The surface of the Bacteroidota regulatory protein RecX covered by this nanobody is mostly helical, with hydrophobic side chains flanked by glutamates and an adjoining loop from further along the chain. All structures and binding effects described here are predicted by computation, and none has been measured in a laboratory.

Target sequence: MTSTDTEEIMRNKAEIYCAAAERCLSDVTSKLIQWGASPEAMERILSHLLEERYLDEKRYAQAFVRDKYRFNGWGRLKIAMALRQKGIPNEPIDAGLNEIDEREYRQTLKALLQRKRKTVKGKTAYEQNGKLIRLALGKGYEMNEILRVLKQPTDEDSLE

Starting nanobody sequence: QVQLVESGGGLVQAGGSLRLSCAASGFTLSDYAVAWFRRAPGKEREFVAAINANGSITFYTDSVKGRFTISRDHAKNTVSLQMNSLRPEDTAVYYCAAIPGNFILVFESRYDYWGQGTRVTVSA

In silico complex, binder last:
Amino acid sequence: MTSTDTEEIMRNKAEIYCAAAERCLSDVTSKLIQWGASPEAMERILSHLLEERYLDEKRYAQAFVRDKYRFNGWGRLKIAMALRQKGIPNEPIDAGLNEIDEREYRQTLKALLQRKRKTVKGKTAYEQNGKLIRLALGKGYEMNEILRVLKQPTDEDSLE
Amino acid sequence: QVQLVESGGGLVQAGGSLRLSCAASGFTLSDYAVAWFRRAPGKEREFVAAINANGSITFYTDSVKGRFTISRDHAKNTVSLQMNSLRPEDTAVYYCAAIPGNFILVFESRYDYWGQGTRVTVSA
């Protein structure tokens, strides 16, 4: 007991930290270690935050999924891996991924591939498609989704 | 196959030392947080110590602070728990557990991979 913070003070600080932004359990654990919490105090504080919905891993995963696919163009595989790296269990991850609208997901991938095709170097469509597949795999898109989109005519092709 | 295997348990007199080792096969521990948990006879499993993936953060239950040291050896793909000044109340089966990430978690339900345990007995 070398910290000036009591358990109640640390609990209040953790509540404020969670109110400032969506946090996952590992984020708050790191803060509590910094503030000098014992493992027993940490278990009580984290359990309290979960019970009172200051922390909600399904809510966290939902927000993370939405942000990454809409604003960063990530596919489900990359999003899932990033959430696992934050210590989020599979059930909240799967729930969050299942909320993605399939049509929107495919349109995001299609838009990505259309943009990248304009800059990809290759003498043949085969070479260009190979590079596009590798790029989309690196963004975390599933092979079957990539192949499905590459078979469709582009929006530019249909208008022009 | 993905496995964790503990070793180094045994019988020791109070005041003695043991070094436990947690070795991974089928995966590389360098990207994983590793924790030690223990279950004393008739009790629930409890958190003992943890180390994050890059080794910059260690965390211990109060009853072992200053006596136990967790460390990692990336070259050997192991995590160790050096246990000094052992007491009879340290008698337990010790388990190592791993989860991907450069953080620490204290809830045992969050760890993906588990060893089978190694028995430590500390006699008075």

Residues are numbered sequentially along each chain, not by an antibody scheme. In the starting model, the binder's second complementarity-determining loop (CDR2) rests on target I33, P39 and M42. Its third, CDR3, lays a hydrophobic stretch from F103 to F107 across the site and pairs R110 with target E57. In the binder's framework, F47 meets target P39, while T61 hydrogen-bonds to target E40 and D62 places a like charge near that glutamate.

## Mutant 1: I57→F + F103→L

Binder I57 in CDR2 lies against target I33, and F103 in CDR3 against target S26, K86 and G87. With I57→F + F103→L, the nanobody is predicted to bind far worse than the starting design. No reliable pose emerges. Crowding at 57 or loss of the ring at 103 could be responsible.

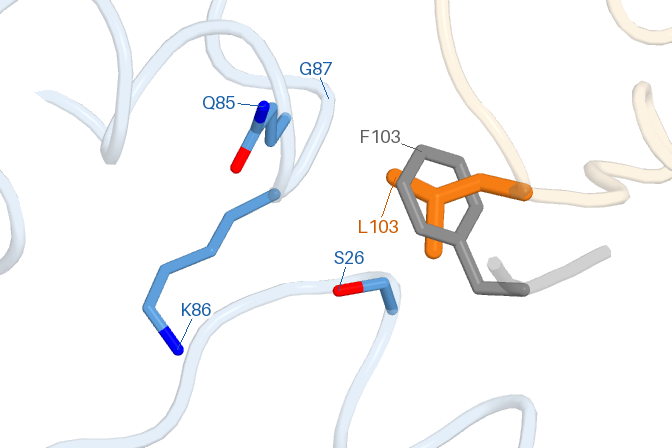
Binder F103→L beside target S26, Q85, K86 and G87, with the old side chain gray, the new one orange and target residues blue. The close-ups each come from a single predicted structure, whose polar contacts are dashed; the text counts only contacts that most of the models share.

## Mutant 2: R110→K

R110→K changes the CDR3 arginine that forms a salt bridge with target E57 and leans on P89. The mutation is predicted to be harmful, and the lysine's placement is uncertain. Since the charge is retained, arginine's longer reach or flat, hydrogen-bonding guanidinium group probably matters.

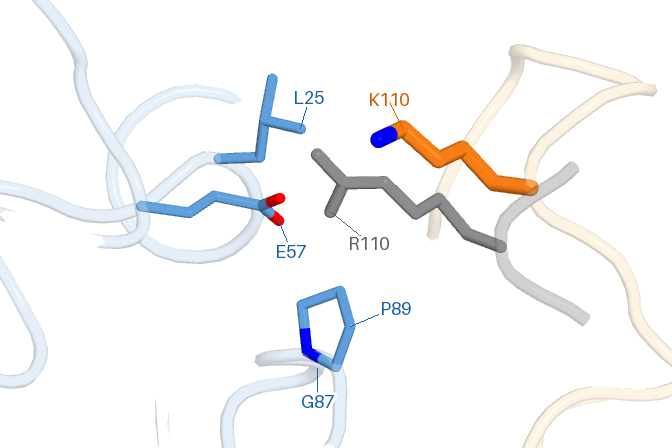
Binder R110→K with target L25, E57, G87 and P89.

## Mutant 3: F103→W + F107→L

F103→W + F107→L enlarges the binder ring at target S26, K86 and G87 and removes the one at L25, E43 and L46. The mutant underperforms the starting design in silico. Its contacts cannot be assigned, but both replacements are hydrophobic, suggesting that shape also matters at one or both positions.

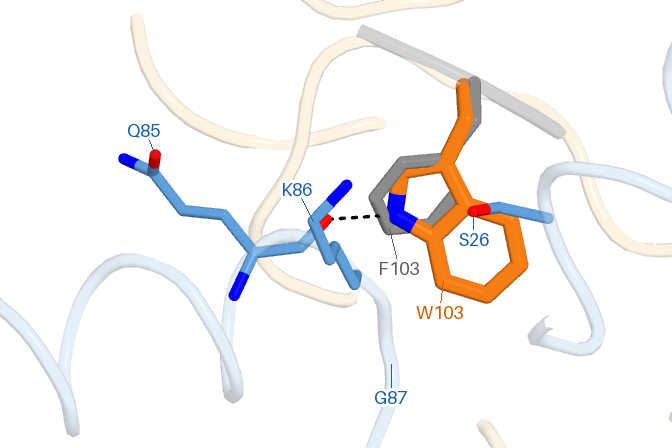
Binder F103→W with target S26, Q85, K86 and G87.

## Mutant 4: G101→A

G101→A adds a methyl group to a CDR3 glycine that only grazes target Q85. This mutant is predicted to bind worse and yields no dependable structure. The loop may need glycine's backbone freedom, or may lack room for a side chain.

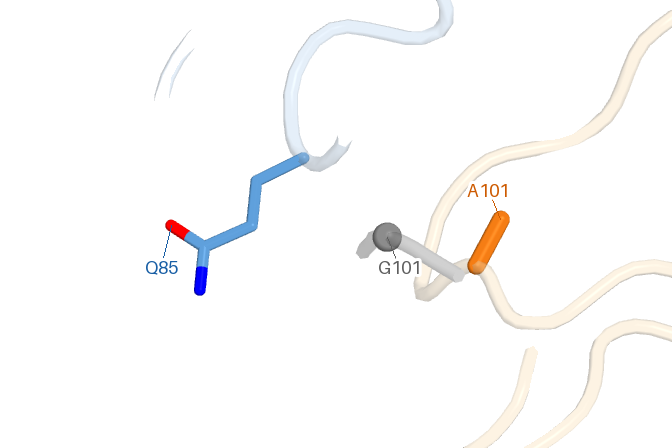
Binder G101→A next to target Q85.

## Mutant 5: F103→N + R110→K

F103→N + R110→K puts a small amide where the binder meets target S26, K86 and G87, and lysine where it meets E57 and P89. The pair is predicted to be harmful, with the binding geometry unresolved. Because R110→K underperforms alone, the asparagine's share is unknown.

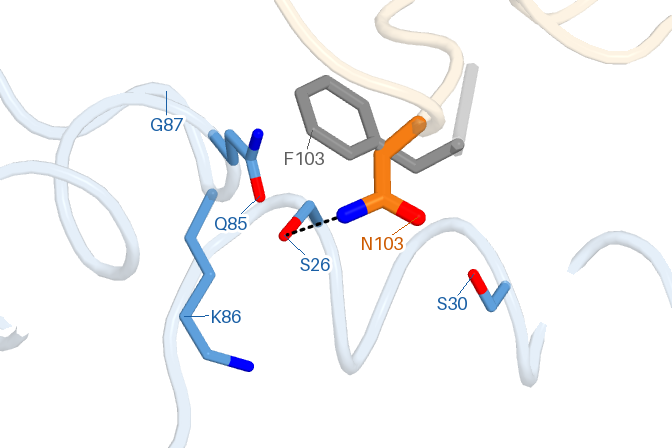
Binder F103→N with target S26, S30, Q85, K86 and G87.

## Mutant 6: F103→S + R110→D

F103→S + R110→D shrinks the same binder phenylalanine and reverses the charge facing target E57. Binding is predicted to be far worse. Although no trustworthy pose is available, a likely explanation is that aspartate turns attraction to E57 into repulsion while serine gives up packing surface.

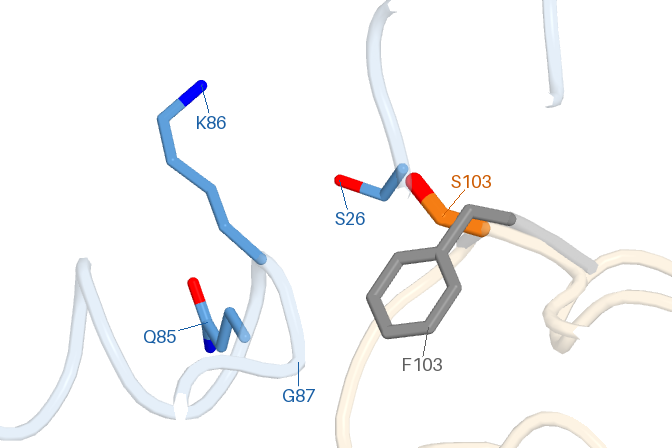
Binder F103→S with target S26, Q85, K86 and G87.

## Mutant 7: S109→D

S109→D introduces a negative charge at a CDR3 position with no persistent target contact. The mutant outperforms the starting design in silico by a wide margin and becomes the best design so far. Aspartate makes no lasting contact either, so the interface contacts do not explain the gain. It may instead stabilize the loop's conformation.

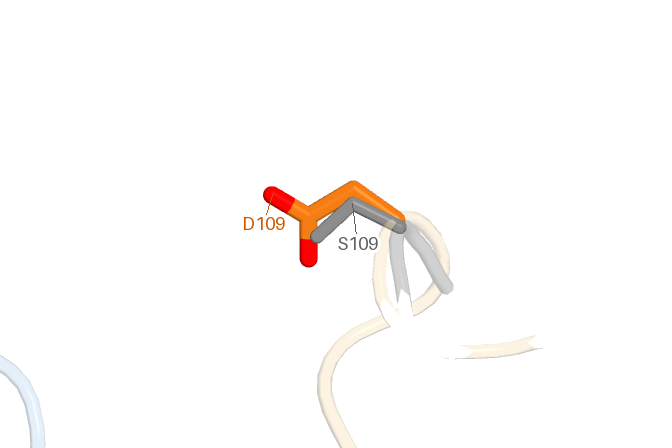
Binder S109→D, with no target residue close enough to be drawn.

## Mutant 8: F103→Q + F107→W

In the design carrying D109, F103→Q + F107→W replaces one ring touching target S26, Q85, K86 and G87 and another touching L25, E43 and L46. The combination is predicted to be very harmful, and the nanobody cannot be placed with confidence. Glutamine may pack poorly, tryptophan may be too bulky, or both.

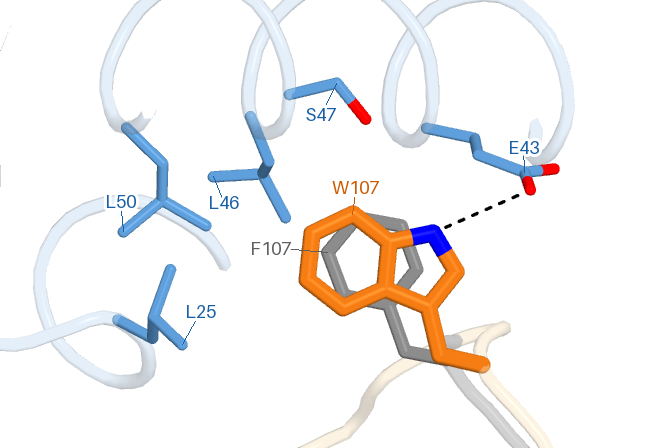
Binder F107→W with target L25, E43, L46, S47 and L50.

## Mutant 9: F103→G

F103→G alone removes the binder side chain spanning target S26 and Q85 to G87. The mutant is predicted to bind worse. Glycine merely brushes S26, and the hydrogen bond from binder T61 to target E40 disappears. The ring therefore seems to supply local packing and may help seat the wider interface.

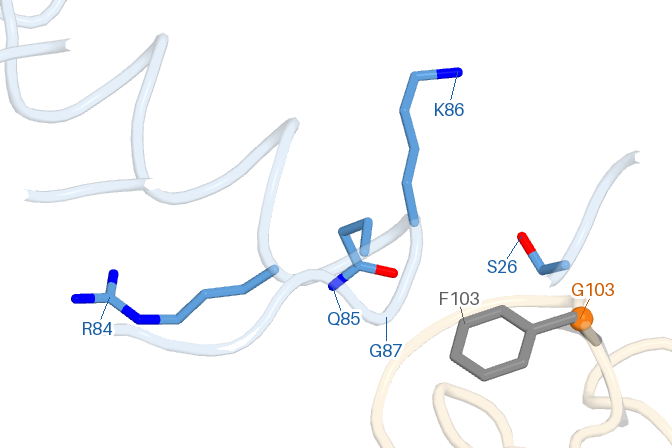
Binder F103→G with target S26, R84, Q85, K86 and G87.

## Mutant 10: F59→I + P100→F

Binder F59 in CDR2 covers target I33, P39 and M42, whereas P100 in CDR3 hardly reaches R84 and Q85. F59→I + P100→F is predicted to be helpful, and both mutations join D109 in the best design so far.

I59 retains only the I33 contact, but F100 settles against target M81, R84 and Q85. Binder V106 also gains contact with target P39, while R110 loses its packing against P89. The new ring, lying on methionine and the carbon stems of two polar side chains, plausibly drives the gain, although neither mutation is tested alone.

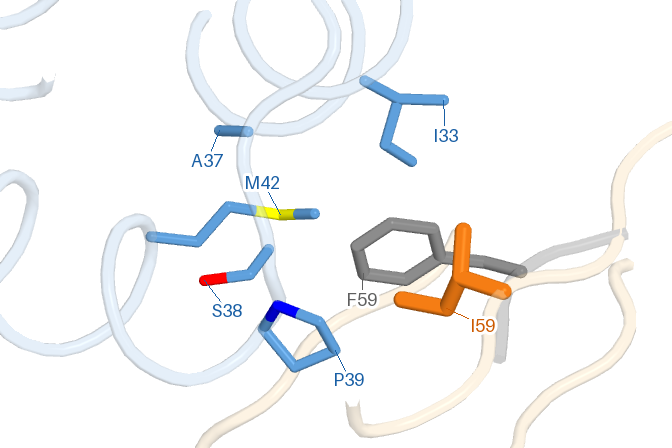
Binder F59→I with target I33, A37, S38, P39 and M42.

## Mutant 11: L105→W + R110→K

L105→W + R110→K enlarges the CDR3 leucine resting on target L25 and S26 and shortens the partner of target E57. The mutant heavily underperforms the best design so far in silico and has no convincing pose. Crowding by tryptophan may add to the penalty already seen with lysine.

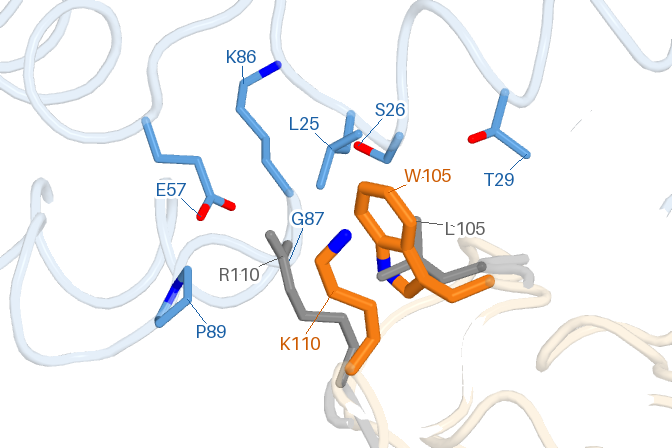
Binder L105→W + R110→K laid onto the earlier design's pose, near target L25, S26, E57 and P89.

## Mutant 12: F107→P + R110→L

Binder F107 contacts target L25, E43 and L46, and R110 pairs with E57. F107→P + R110→L is predicted to bind far worse, leaving the new contacts undetermined. Leucine cannot form a salt bridge, and proline may distort CDR3 as well as removing its aromatic contact.

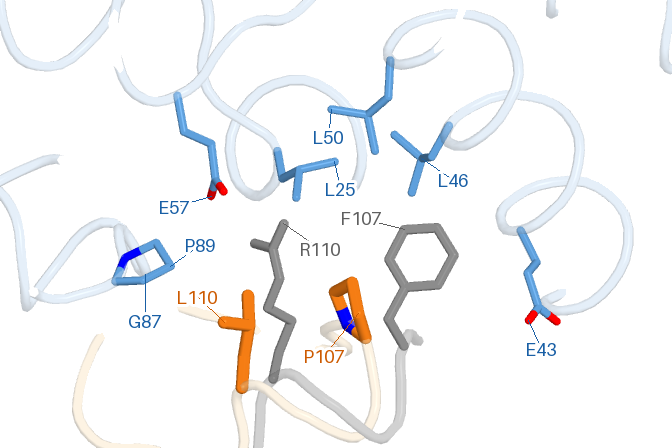
Binder F107→P + R110→L laid onto the earlier design's pose, near target L25, E43, L46 and E57.

## Mutant 13: I59→F + L105→Q

I59→F + L105→Q restores the CDR2 ring at target I33 and puts a polar side chain in place of the leucine on L25 and S26. Together, the mutations are predicted to be harmful.

F59 reaches target I33, A37, P39 and M42, but Q105 only skims L25 and G87. Binder F103 loses target Q85, and binder E46 replaces D62 near target E40. Broader packing at 59 apparently fails to offset the lost hydrophobic contact at 105, though the effects are not separated.

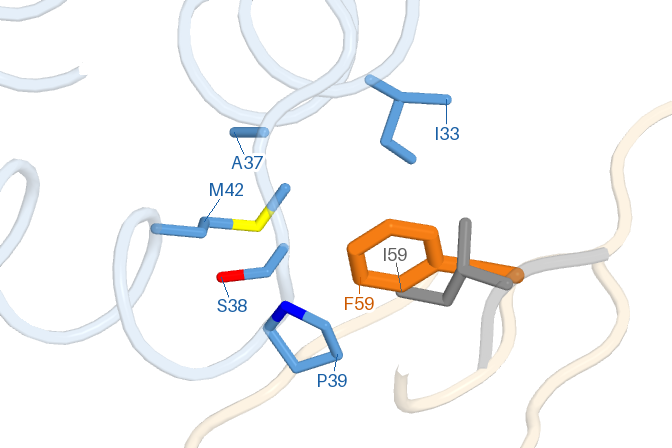
Binder I59→F with target I33, A37, S38, P39 and M42.

## Mutant 14: F100→Y + F103→M

F100→Y + F103→M adds a hydroxyl to the binder ring on target M81, R84 and Q85, and substitutes a flexible chain for the ring on S26 and Q85 to G87. The mutant underperforms in silico.

Y100 keeps the same partners. M103 touches target S26 and S30 but leaves Q85 to G87, and binder L105 loses S26. These shifts point toward methionine as the cause, without excluding a cost from the hydroxyl.

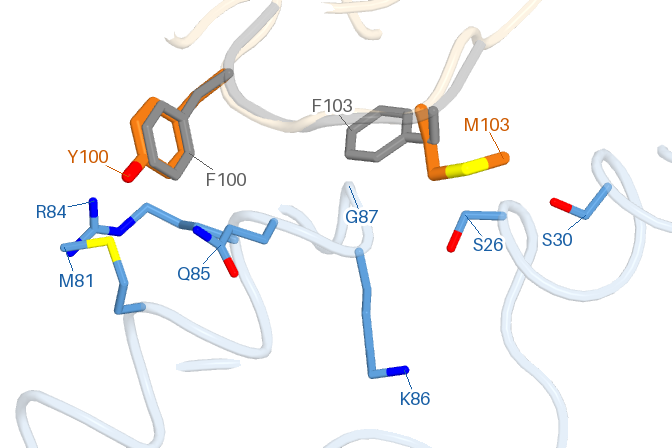
Binder F100→Y + F103→M with target S26, S30, M81, R84 and Q85.

## Mutant 15: F107→N + R110→H

F107→N + R110→H alters the binder's packing against target L25, E43 and L46 and its salt bridge to E57. The resulting nanobody is predicted to bind far worse. N107 hydrogen-bonds to E43, H110 makes only a glancing contact with L25, and binder F103 loses target Q85. The new hydrogen bond seems a poor exchange for aromatic packing and a charge pair.

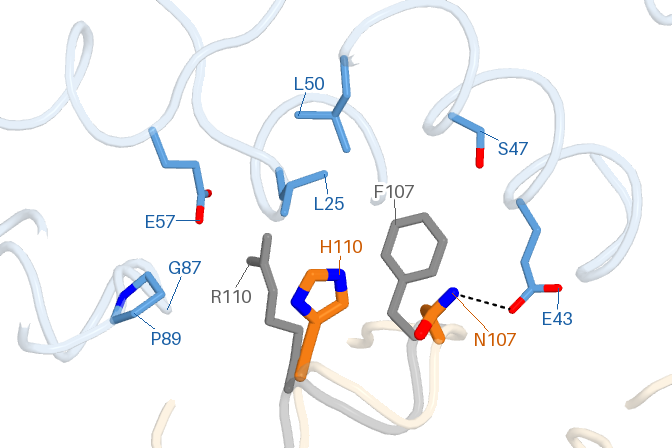
Binder F107→N + R110→H with target L25, E43, L50, E57 and P89.

## Mutant 16: N102→D + I104→F

In the best design so far, CDR3 residue N102 lightly touches target Q85, and I104 lightly touches T29 and I33. N102→D + I104→F outperforms that design in silico, and both mutations are carried forward.

D102 packs against Q85, and their backbones share a hydrogen bond, while F104 rests on I33. Binder I59 gains target P39 and M42, F103 loses Q85 and K86, and binder E46 replaces D62 near target E40. The larger ring may fill space over I33, and aspartate may favor a loop shape that permits the backbone bond. Either or both could account for the gain.

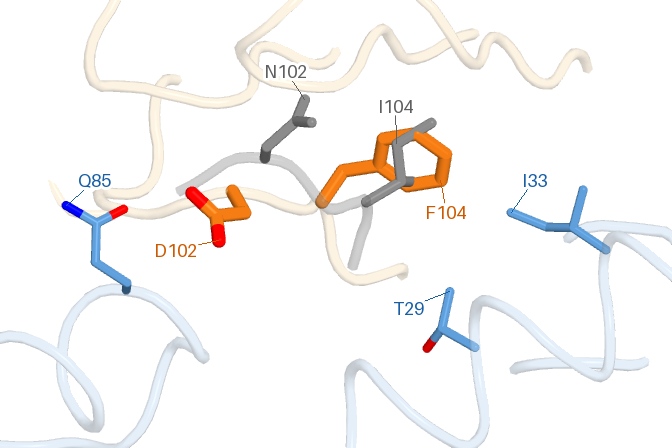
Binder N102→D + I104→F with target T29, I33 and Q85.

## Mutant 17: L105→K + V106→N

Binder L105 now lies on target L25, and V106 on P39, M42 and E43. L105→K + V106→N is predicted to be strongly harmful, and no reliable complex results. Burying charged and polar groups against this largely hydrophobic surface probably strips them of water without adequate compensation.

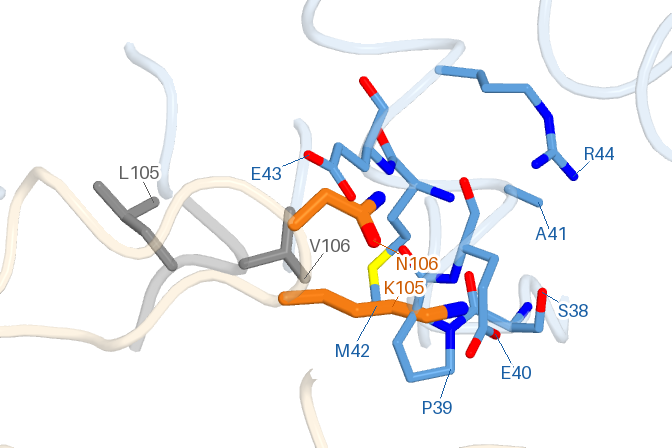
Binder L105→K + V106→N laid onto the earlier design's pose, near target P39, M42 and E43.

## Mutant 18: F100→H + L105→F

F100→H + L105→F places a smaller, more polar ring where the binder meets target M81, R84 and Q85, and a bulkier side chain at target L25. The mutant is predicted to bind worse.

H100 loses M81 and only grazes R84 and Q85, whereas F105 contacts target L25, S26 and G87. Binder I59 loses target M42, and D62 replaces E46 near target E40. Reduced packing at 100 is a plausible cause, though the larger residue at 105 may also shift the fit.

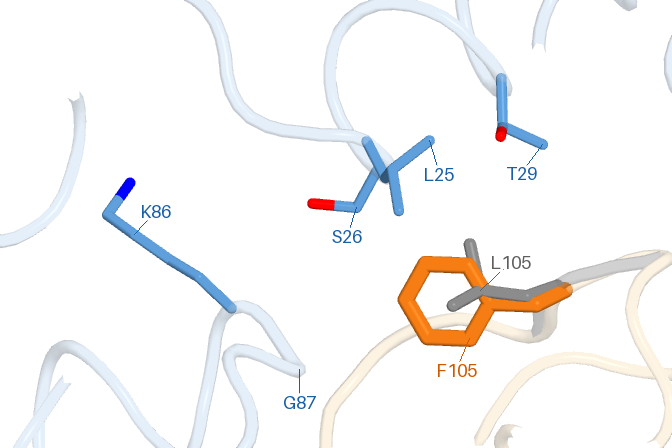
Binder L105→F with target L25, S26, T29, K86 and G87.

## The resulting design

The best design overall is mutant 16, which carries F59→I + P100→F + N102→D + I104→F + S109→D. It is predicted to bind far better than the starting nanobody, and its interface is modelled with confidence.

Final nanobody sequence: QVQLVESGGGLVQAGGSLRLSCAASGFTLSDYAVAWFRRAPGKEREFVAAINANGSITIYTDSVKGRFTISRDHAKNTVSLQMNSLRPEDTAVYYCAAIFGDFFLVFEDRYDYWGQGTRVTVSA

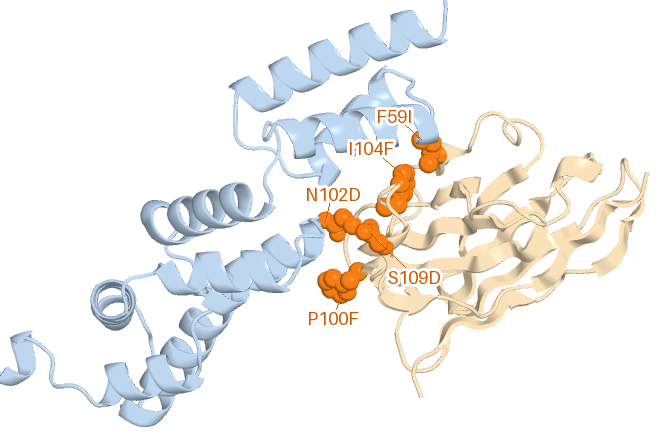
The final complex, with RecX pale blue, the nanobody pale orange and side chains that differ from the start as orange spheres.

## What the predictions favor

The predictions favor a hydrophobic, aromatic-rich CDR3 with arginine at 110. In the final model, binder F100 covers target M81, R84 and Q85, F103 has moved onto S26, T29, S30 and I33, and F104 also meets I33. Binder L105 contacts target L25, V106 contacts P39, M42 and E43, and F107 contacts E43, L46 and L50. Binder R110 forms the salt bridge to target E57, hydrogen-bonds to the G87 backbone and rests on P89. Outside CDR3, the binder's hydrophobic F47, I57 and I59 cover the target patch formed by I33, P39 and M42, and T61 hydrogen-bonds to E40.

Loop shape also appears to matter. Glycine is favored over alanine at binder position 101, D102 accompanies a backbone hydrogen bond to target Q85, and D109 gives a large predicted gain without a persistent target contact.

The clearest changes to avoid are removing the side chain at 103 and replacing R110, even with lysine. Paired mutations also argue, less directly, against polar residues at 105 to 107 and against exchanging the phenylalanines at 100, 103 and 107, even for other aromatic residues.